Biochemist: The target is large ribosomal subunit protein uL29 from Chloroflexota.

Target sequence: MSDDKLEEMLENSREEMFNLRFQQASARLEDYSRLKHVRREIAQLESVLHMRRLAVETAVSESTELANFLKDKTWKATARYDYENLIAYQVEFTDESGDSLASAVVDLNKKRVRSRKARSASKKSSSLKSFEIAG

Starting binder: SNHMTEAERYMAQLARMEKKLESMIAELKAMFARGDDEADIEKAINAFKEELALYDEVDRKLKAVQ

Predicted structure:
Amino acid sequence: MSDDKLEEMLENSREEMFNLRFQQASARLEDYSRLKHVRREIAQLESVLHMRRLAVETAVSESTELANFLKDKTWKATARYDYENLIAYQVEFTDESGDSLASAVVDLNKKRVRSRKARSASKKSSSLKSFEIAG
Amino acid sequence: SNHMTEAERYMAQLARMEKKLESMIAELKAMFARGDDEADIEKAINAFKEELALYDEVDRKLKAVQ
């Protein structure tokens, strides 16, 4: 094999290695679009957490009886959306032992209106649909 | 010869951070499914947002050298 032929083969190999590295780096940069889905997912998770807290706050703020019952107690609350039966948030208030103190059903769908006029109308309607104090 | 330019170093860093961010969001979803404490979930969300801000900073540095 001549020296000229060997040098040509080495040049072609180096060029191919550079092009491959550049293509790999460029492909990784183009994968930034996958982070759009991740950013959207984190925003969705934050929204779920916010809505759960809002359901608890709404239950306590819209019922004086429930608020008075809970105000002198140590309690913890959880909220979960019931997609199948209530079509609303189920809120559970428990004591330190995990025993039920109270529960509530809160419909927050009216708080997702888009217009100012509709938001004003939604402000007037009750979001707390029911509550029950154990014992 | 130089195996990695400055741009290639940033690209490698972004690739590592992307894998970490994907792992963090997967754990967040698992925490929600398990019903983990909401304070712990909020801490994990904040940690994710901090890592994402660092990712955006490195991405800006990459664009500045291209």
């Amino acid at each position: 094999m001549s020296d000229d032929k060997l040098e040509e083969m080495l040049e072609n190999s180096r060029e191919e290695m550079f092009n491959l590295r550049f293509q790999q780096a460029s492909a990784r940069l183009e994968d930034y679009s996958r982070l759009k889905h991740v950013r959207r997912e984190i925003a969705q998770l934050e929204s779920v957490l916010h809505m759960r807290r809002l359901a608890v706050e709404t239950a306590v703020s819209e019922s004086t009886e429930l608020a008075n019952f809970l105000k002198d107690k140590t309690w913890k609350a959880t909220a979960r959306y019931d997609y199948e039966n209530l079509i609303a948030y189920q809120v559970e208030f428990t004591d330190e032992s995990g025993d039920s103190l109270a529960s509530a059903v809160v419909d927050l769908n009216k708080k997702r209106v888009r217009s100012r006029k509709a938001r004003s109308a939604s402000k007037k309607s009750s979001s707390l649909k029911s509550f029950e104090i154990a014992g | 010869s130089n195996h990695m330019t400055e741009a290639e170093r940033y690209m490698a860093q972004l690739a590592r951070m992307e894998k970490k961010l994907e792992s963090m969001i997967a754990e967040l979803k698992a925490m929600f499914a398990r019903g983990d404490d909401e304070a712990d979930i909020e801490k994990a969300i904040n940690a994710f947002k901090e890592e994402l801000a660092l990712y955006d900073e490195v991405d800006r540095k990459l664009k500045a050298v291209q």

Structural biologist: All structures and binding effects here are inferred by computation rather than measured.

Biochemist: Binder Q66, in a terminal loop, has no steady target contact. Where does the Q66W mutant land relative to the starting design?

Structural biologist: On par, by prediction. The tryptophan rests against target Q24, while binder D59 loses its packing with target Y32, so gain and loss may cancel. The starting sequence remains the working design.

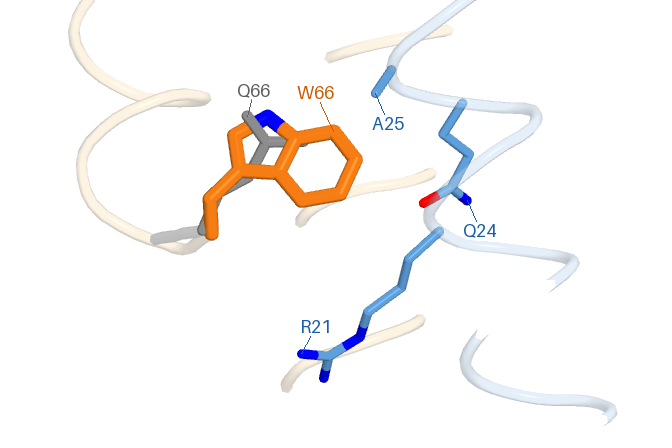
Q66W near target R21, Q24 and A25, with the old side chain gray, the new one orange and target residues blue. Throughout, dashed lines are the polar contacts of just the one model drawn; a bond that most other predictions lack is treated as absent in the text.

Biochemist: Binder L62, in helix 2, also lacks a steady partner. How does L62E affect the thermodynamic favourability of binding?

Structural biologist: It is predicted to be essentially unaffected. The glutamate finds no partner either, and losing the contact between binder D59 and target Y32 seems to cost little. L62 stays.

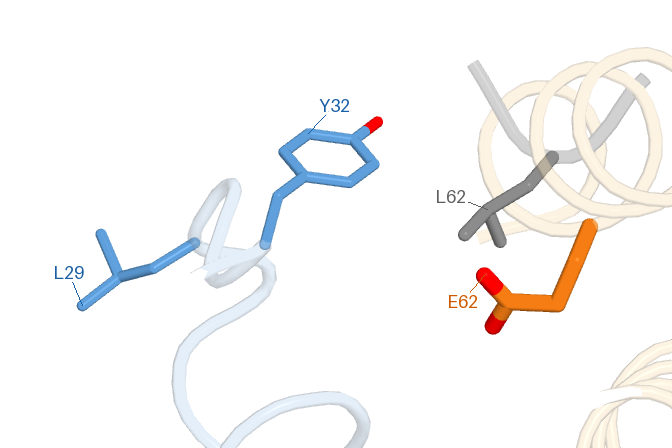
L62E beside target L29 and Y32.

Biochemist: Binder E42, in helix 2, forms a salt bridge with target R53. With E42Q, would the complex be more or less stable?

Structural biologist: More stable, as modelled. The glutamine hydrogen-bonds to target E46, the binder shifts, and its E38 gains a salt bridge with target R52, although its I25, I45 and D59 give up some packing. A neutral amide probably suits the neighbouring acid E46 better than another negative charge does. E42Q joins the working design.

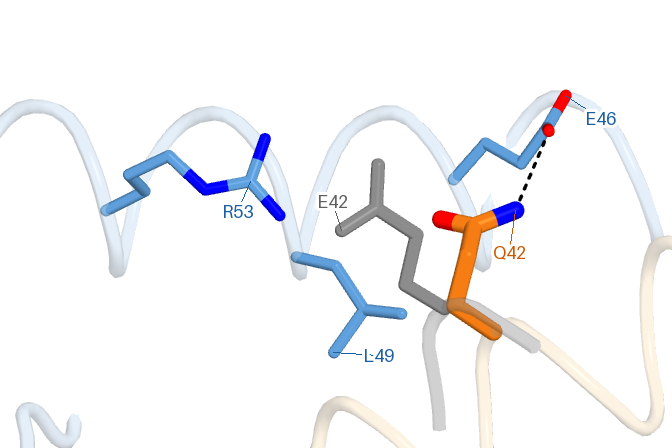
E42Q with target E46, L49 and R53.

Biochemist: Binder E38, in helix 2, now lies against target L49 and R52 and pairs its charge with R52 and R80. Is E38Q likely to strengthen binding?

Structural biologist: No, it is predicted to weaken it greatly. The glutamine still touches L49 and R52, but the salt bridges vanish and the binder moves. Since the side chains are similar in shape, charge is probably what matters. E38 stays.

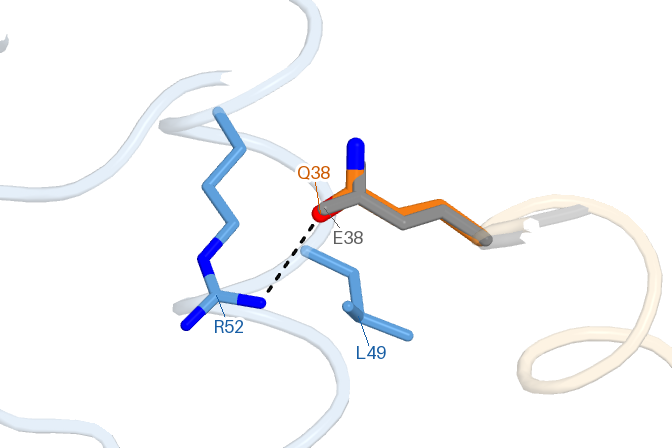
E38Q beside target L49 and R52.

Biochemist: In binder helix 2, Q42 hydrogen-bonds to target E46, and D59 forms a salt bridge with target R28. Do Q42K and D59L together make a better binder?

Structural biologist: No, a worse one in the predictions, so neither is kept. The lysine meets target L49 but sits near the positive R53, and the leucine trades the salt bridge for packing against target Y32. The pose changes, bringing binder M11 against target A25. Either repulsion or the lost ion pair could be responsible.

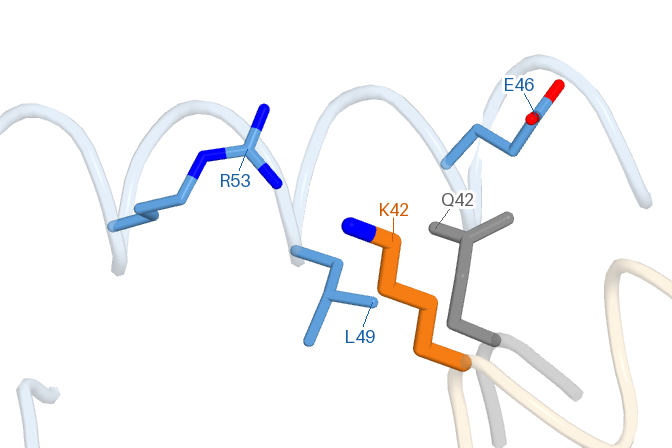
Q42K with target E46, L49 and R53.

Biochemist: Binder K29, in helix 1, forms a salt bridge with target E41, and binder L52, in helix 2, leans on target R39. What do K29H and L52Q do to the strength of the complex?

Structural biologist: Nothing notable is predicted. The histidine holds no steady contact, while the glutamine still lies along R39. That suggests the salt bridge is dispensable and position 52 tolerates a polar side chain. Neither substitution is carried forward.

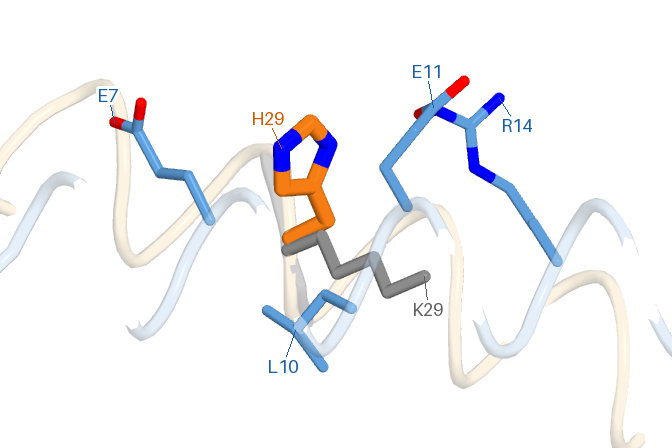
K29H with target E7, L10, E11 and R14.

Biochemist: Binder S1, in the opening loop, has no lasting target contact. Where does S1Q land relative to the working design?

Structural biologist: Level with it, as computed. The glutamine makes no lasting contact either, which probably explains why. S1 stays.

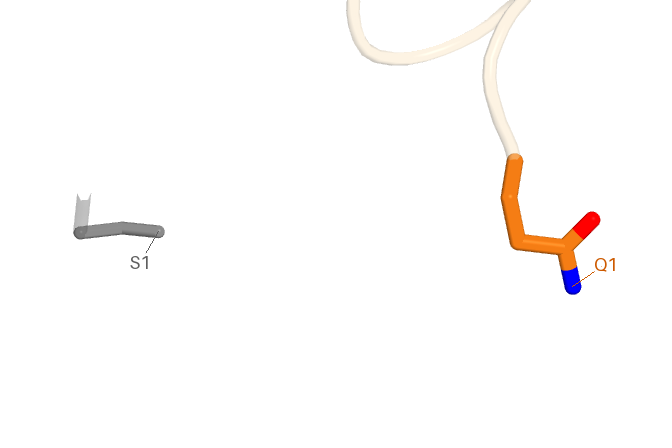
S1Q, with no target residue close enough to draw.

Biochemist: Binder R16, in helix 1, has no steady partner, while I45, in helix 2, sits against target E46. How do R16L and I45E affect the favourability of binding?

Structural biologist: Predicted favourability falls sharply, and both are dropped. The binder can no longer be placed reliably, so its new contacts are unknown. An acid next to target E46 would plausibly be repelled, but R16L may also contribute.

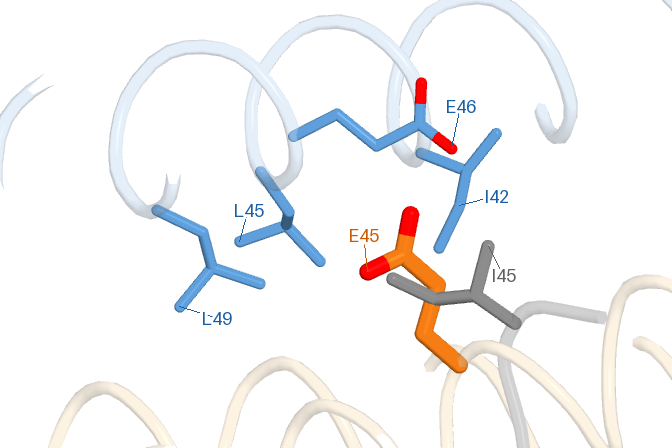
I45E with target I42, L45, E46 and L49.

Biochemist: Binder E22, in helix 1, makes a salt bridge with target R34, and binder I41, in helix 2, touches target L49. Would E22R with I41M make the complex more or less stable?

Structural biologist: Far less stable, by prediction, with no trustworthy bound arrangement. The arginine might repel R34, or the flexible methionine might fit L49 less well; this mutant cannot separate those effects. Neither is kept.

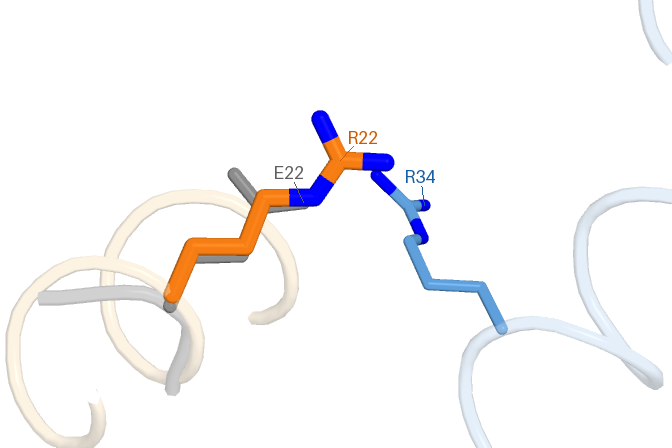
E22R laid onto the earlier design's pose, beside target R34.

Biochemist: Binder A12, in helix 1, makes no consistent target contact. Is A12T likely to strengthen binding?

Structural biologist: No, weaker binding is expected. The threonine finds no partner, and binder F32 gains packing against target L49, so the contacts don't explain the decline. A12 stays.

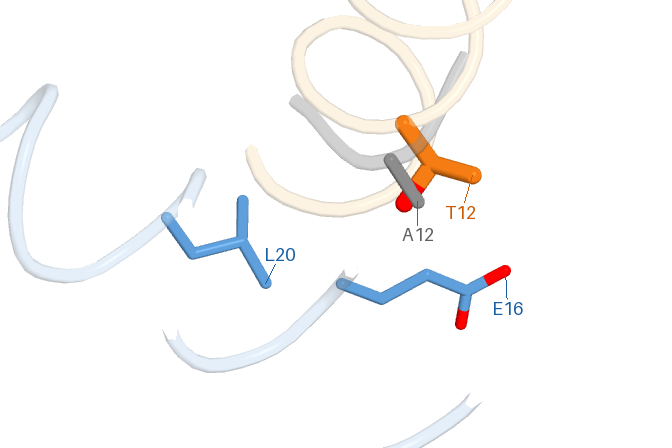
A12T near target E16 and L20.

Biochemist: Binder E38 still touches target L49 and forms salt bridges with R52 and R80. Does E38K make this a better binder?

Structural biologist: No, a much worse one as modelled, with no dependable pose. A positive side chain facing those arginines is probably repelled, which fits the penalty for merely neutralising this position. The substitution is set aside.

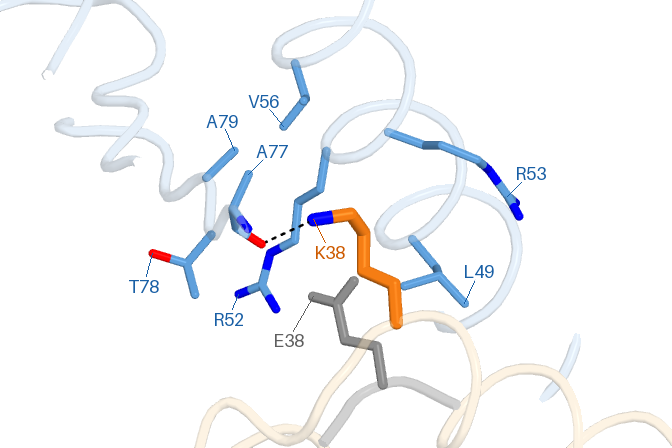
E38K among target residues including L49, R52 and R53.

Biochemist: And what does E38D, shortening that same arginine-paired glutamate, do to the strength of the complex?

Structural biologist: It is predicted to strengthen it. The aspartate keeps the salt bridges with target R52 and R80 and the contact with L49, though it no longer packs against R52. The shorter, less flexible side chain may hold the charge in place at a lower entropic cost. E38D enters the working design.

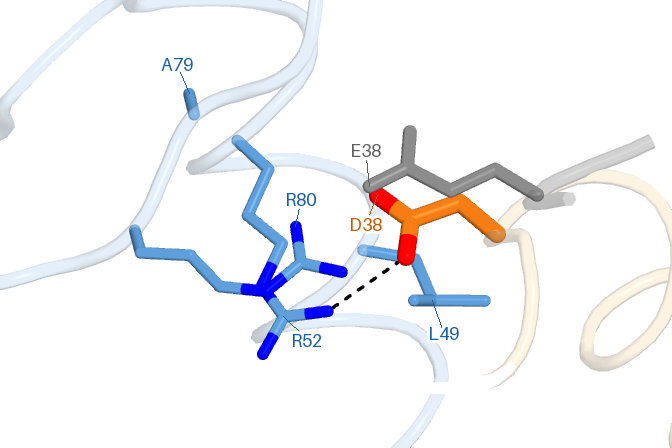
E38D with target L49, R52, A79 and R80.

Biochemist: Binder M11, in helix 1, has no steady contact at this stage. Where does M11F land relative to the working design?

Structural biologist: About even, in the predictions. The aromatic ring finds no steady partner, so its bulk apparently adds nothing. M11 stays.

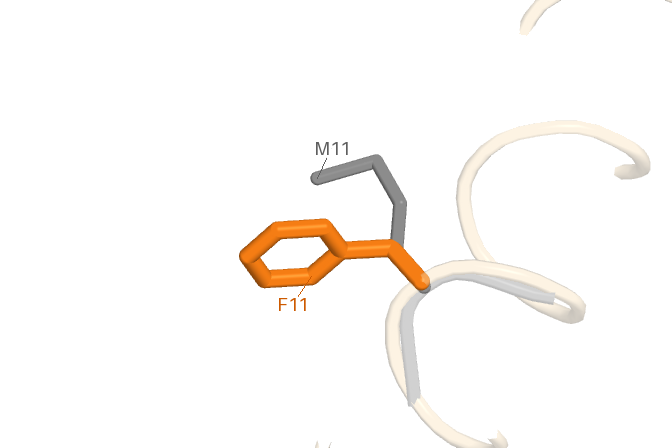
M11F, with no target residue near enough to show.

Biochemist: In binder helix 1, E18 sits near the like-charged target D31, and I25 rests on target V38 and I42. How do E18L and I25L affect the favourability of binding?

Structural biologist: Computed favourability goes up. L18 nestles against target D31, R34 and L35, and L25 against target V38 and E41. Binder I45 swaps its contact with target L45 for I42, and binder K49 packs against target E46, which loses its hydrogen bond to binder Q42. Replacing repulsion with packing at position 18 is a plausible reason, but neither substitution is tested alone. Both are carried forward.

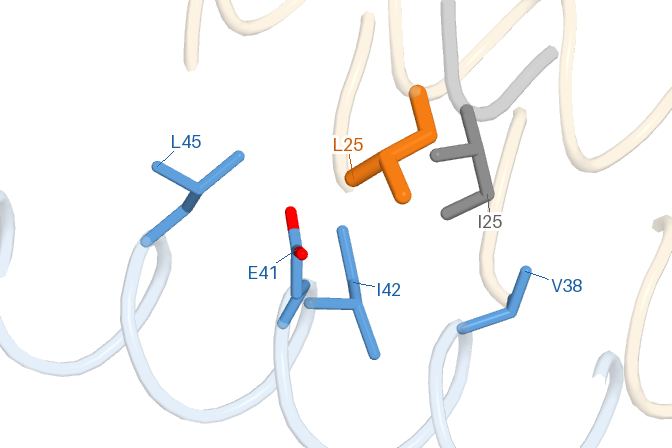
I25L with target V38, E41, I42 and L45.

Biochemist: Binder K19, in helix 1, only grazes target R34. With K19P, would the complex be more or less stable?

Structural biologist: About equally stable, as modelled. The proline also just brushes R34, and binder D59 loses its salt bridge with target R28. Proline usually strains a helix, yet no clear penalty appears here. K19 stays.

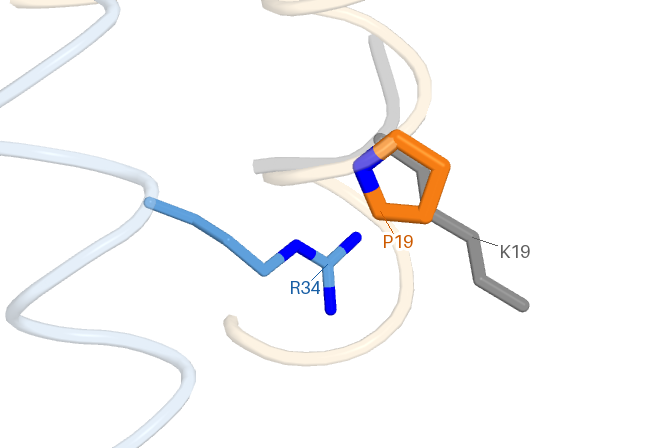
K19P beside target R34.

Biochemist: Binder F48, in helix 2, covers target V38 and I42. Is F48G likely to strengthen binding?

Structural biologist: No, it is expected to be neutral. The glycine scarcely reaches target I42, but binder L21 now meets target V38, binder Q42 regains its hydrogen bond to target E46, and binder I45 moves from target I42 to L45. These adjustments may compensate for the missing ring. F48 stays.

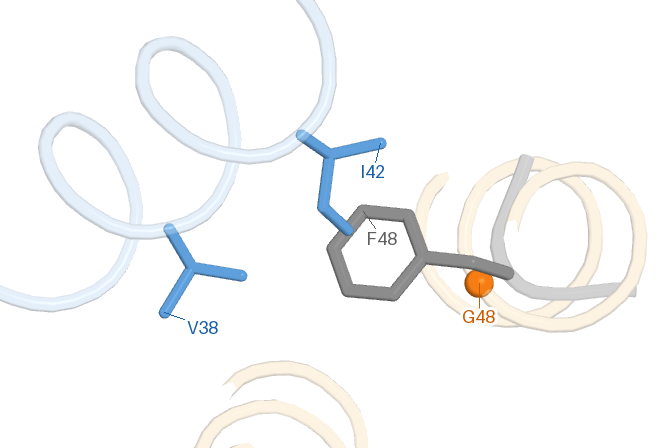
F48G with target V38 and I42.

Biochemist: Which design ranks best overall?

Structural biologist: The one carrying E18L, I25L, E38D and E42Q. Its predicted binding is far better than the starting design's, and its interface is modelled with confidence.

Final binder: SNHMTEAERYMAQLARMLKKLESMLAELKAMFARGDDDADIQKAINAFKEELALYDEVDRKLKAVQ

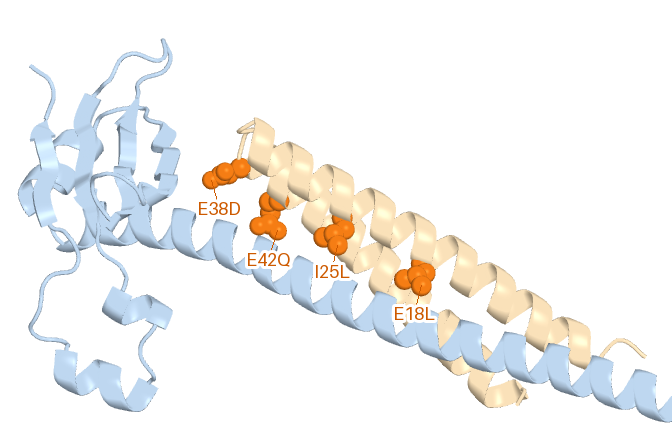
The final complex, with the target pale blue, the binder pale orange and side chains that differ from the start as orange spheres.

Biochemist: What does this target want from a binder?

Structural biologist: Most clearly, the predictions favour an acid at binder position 38, facing target R52 and R80, with aspartate ahead of glutamate. At binder position 42, near target E46, L49 and R53, they favour neutral glutamine. They also favour leucines at 18 and 25, taken as a pair, along the target surface from D31 to E41.

Binder F32, I41, I45 and Y55 supply hydrophobic packing across target L35, I42, L45, V48 and L49. Around them, binder E22, D37, K49 and D56 pair with the opposite charges of target R34, K76, E46 and R39, though none of these binder positions is tested alone. Binder K29, F48 and L52 appear more forgiving, and the substitutions at the chain ends bring no gain.

Above all, the predictions argue against a neutral or positive residue at binder position 38. They also disfavour threonine at 12, for unclear reasons. Less certainly, because the evidence comes from double mutants, they argue against placing like charges beside target R34, E46 or R53.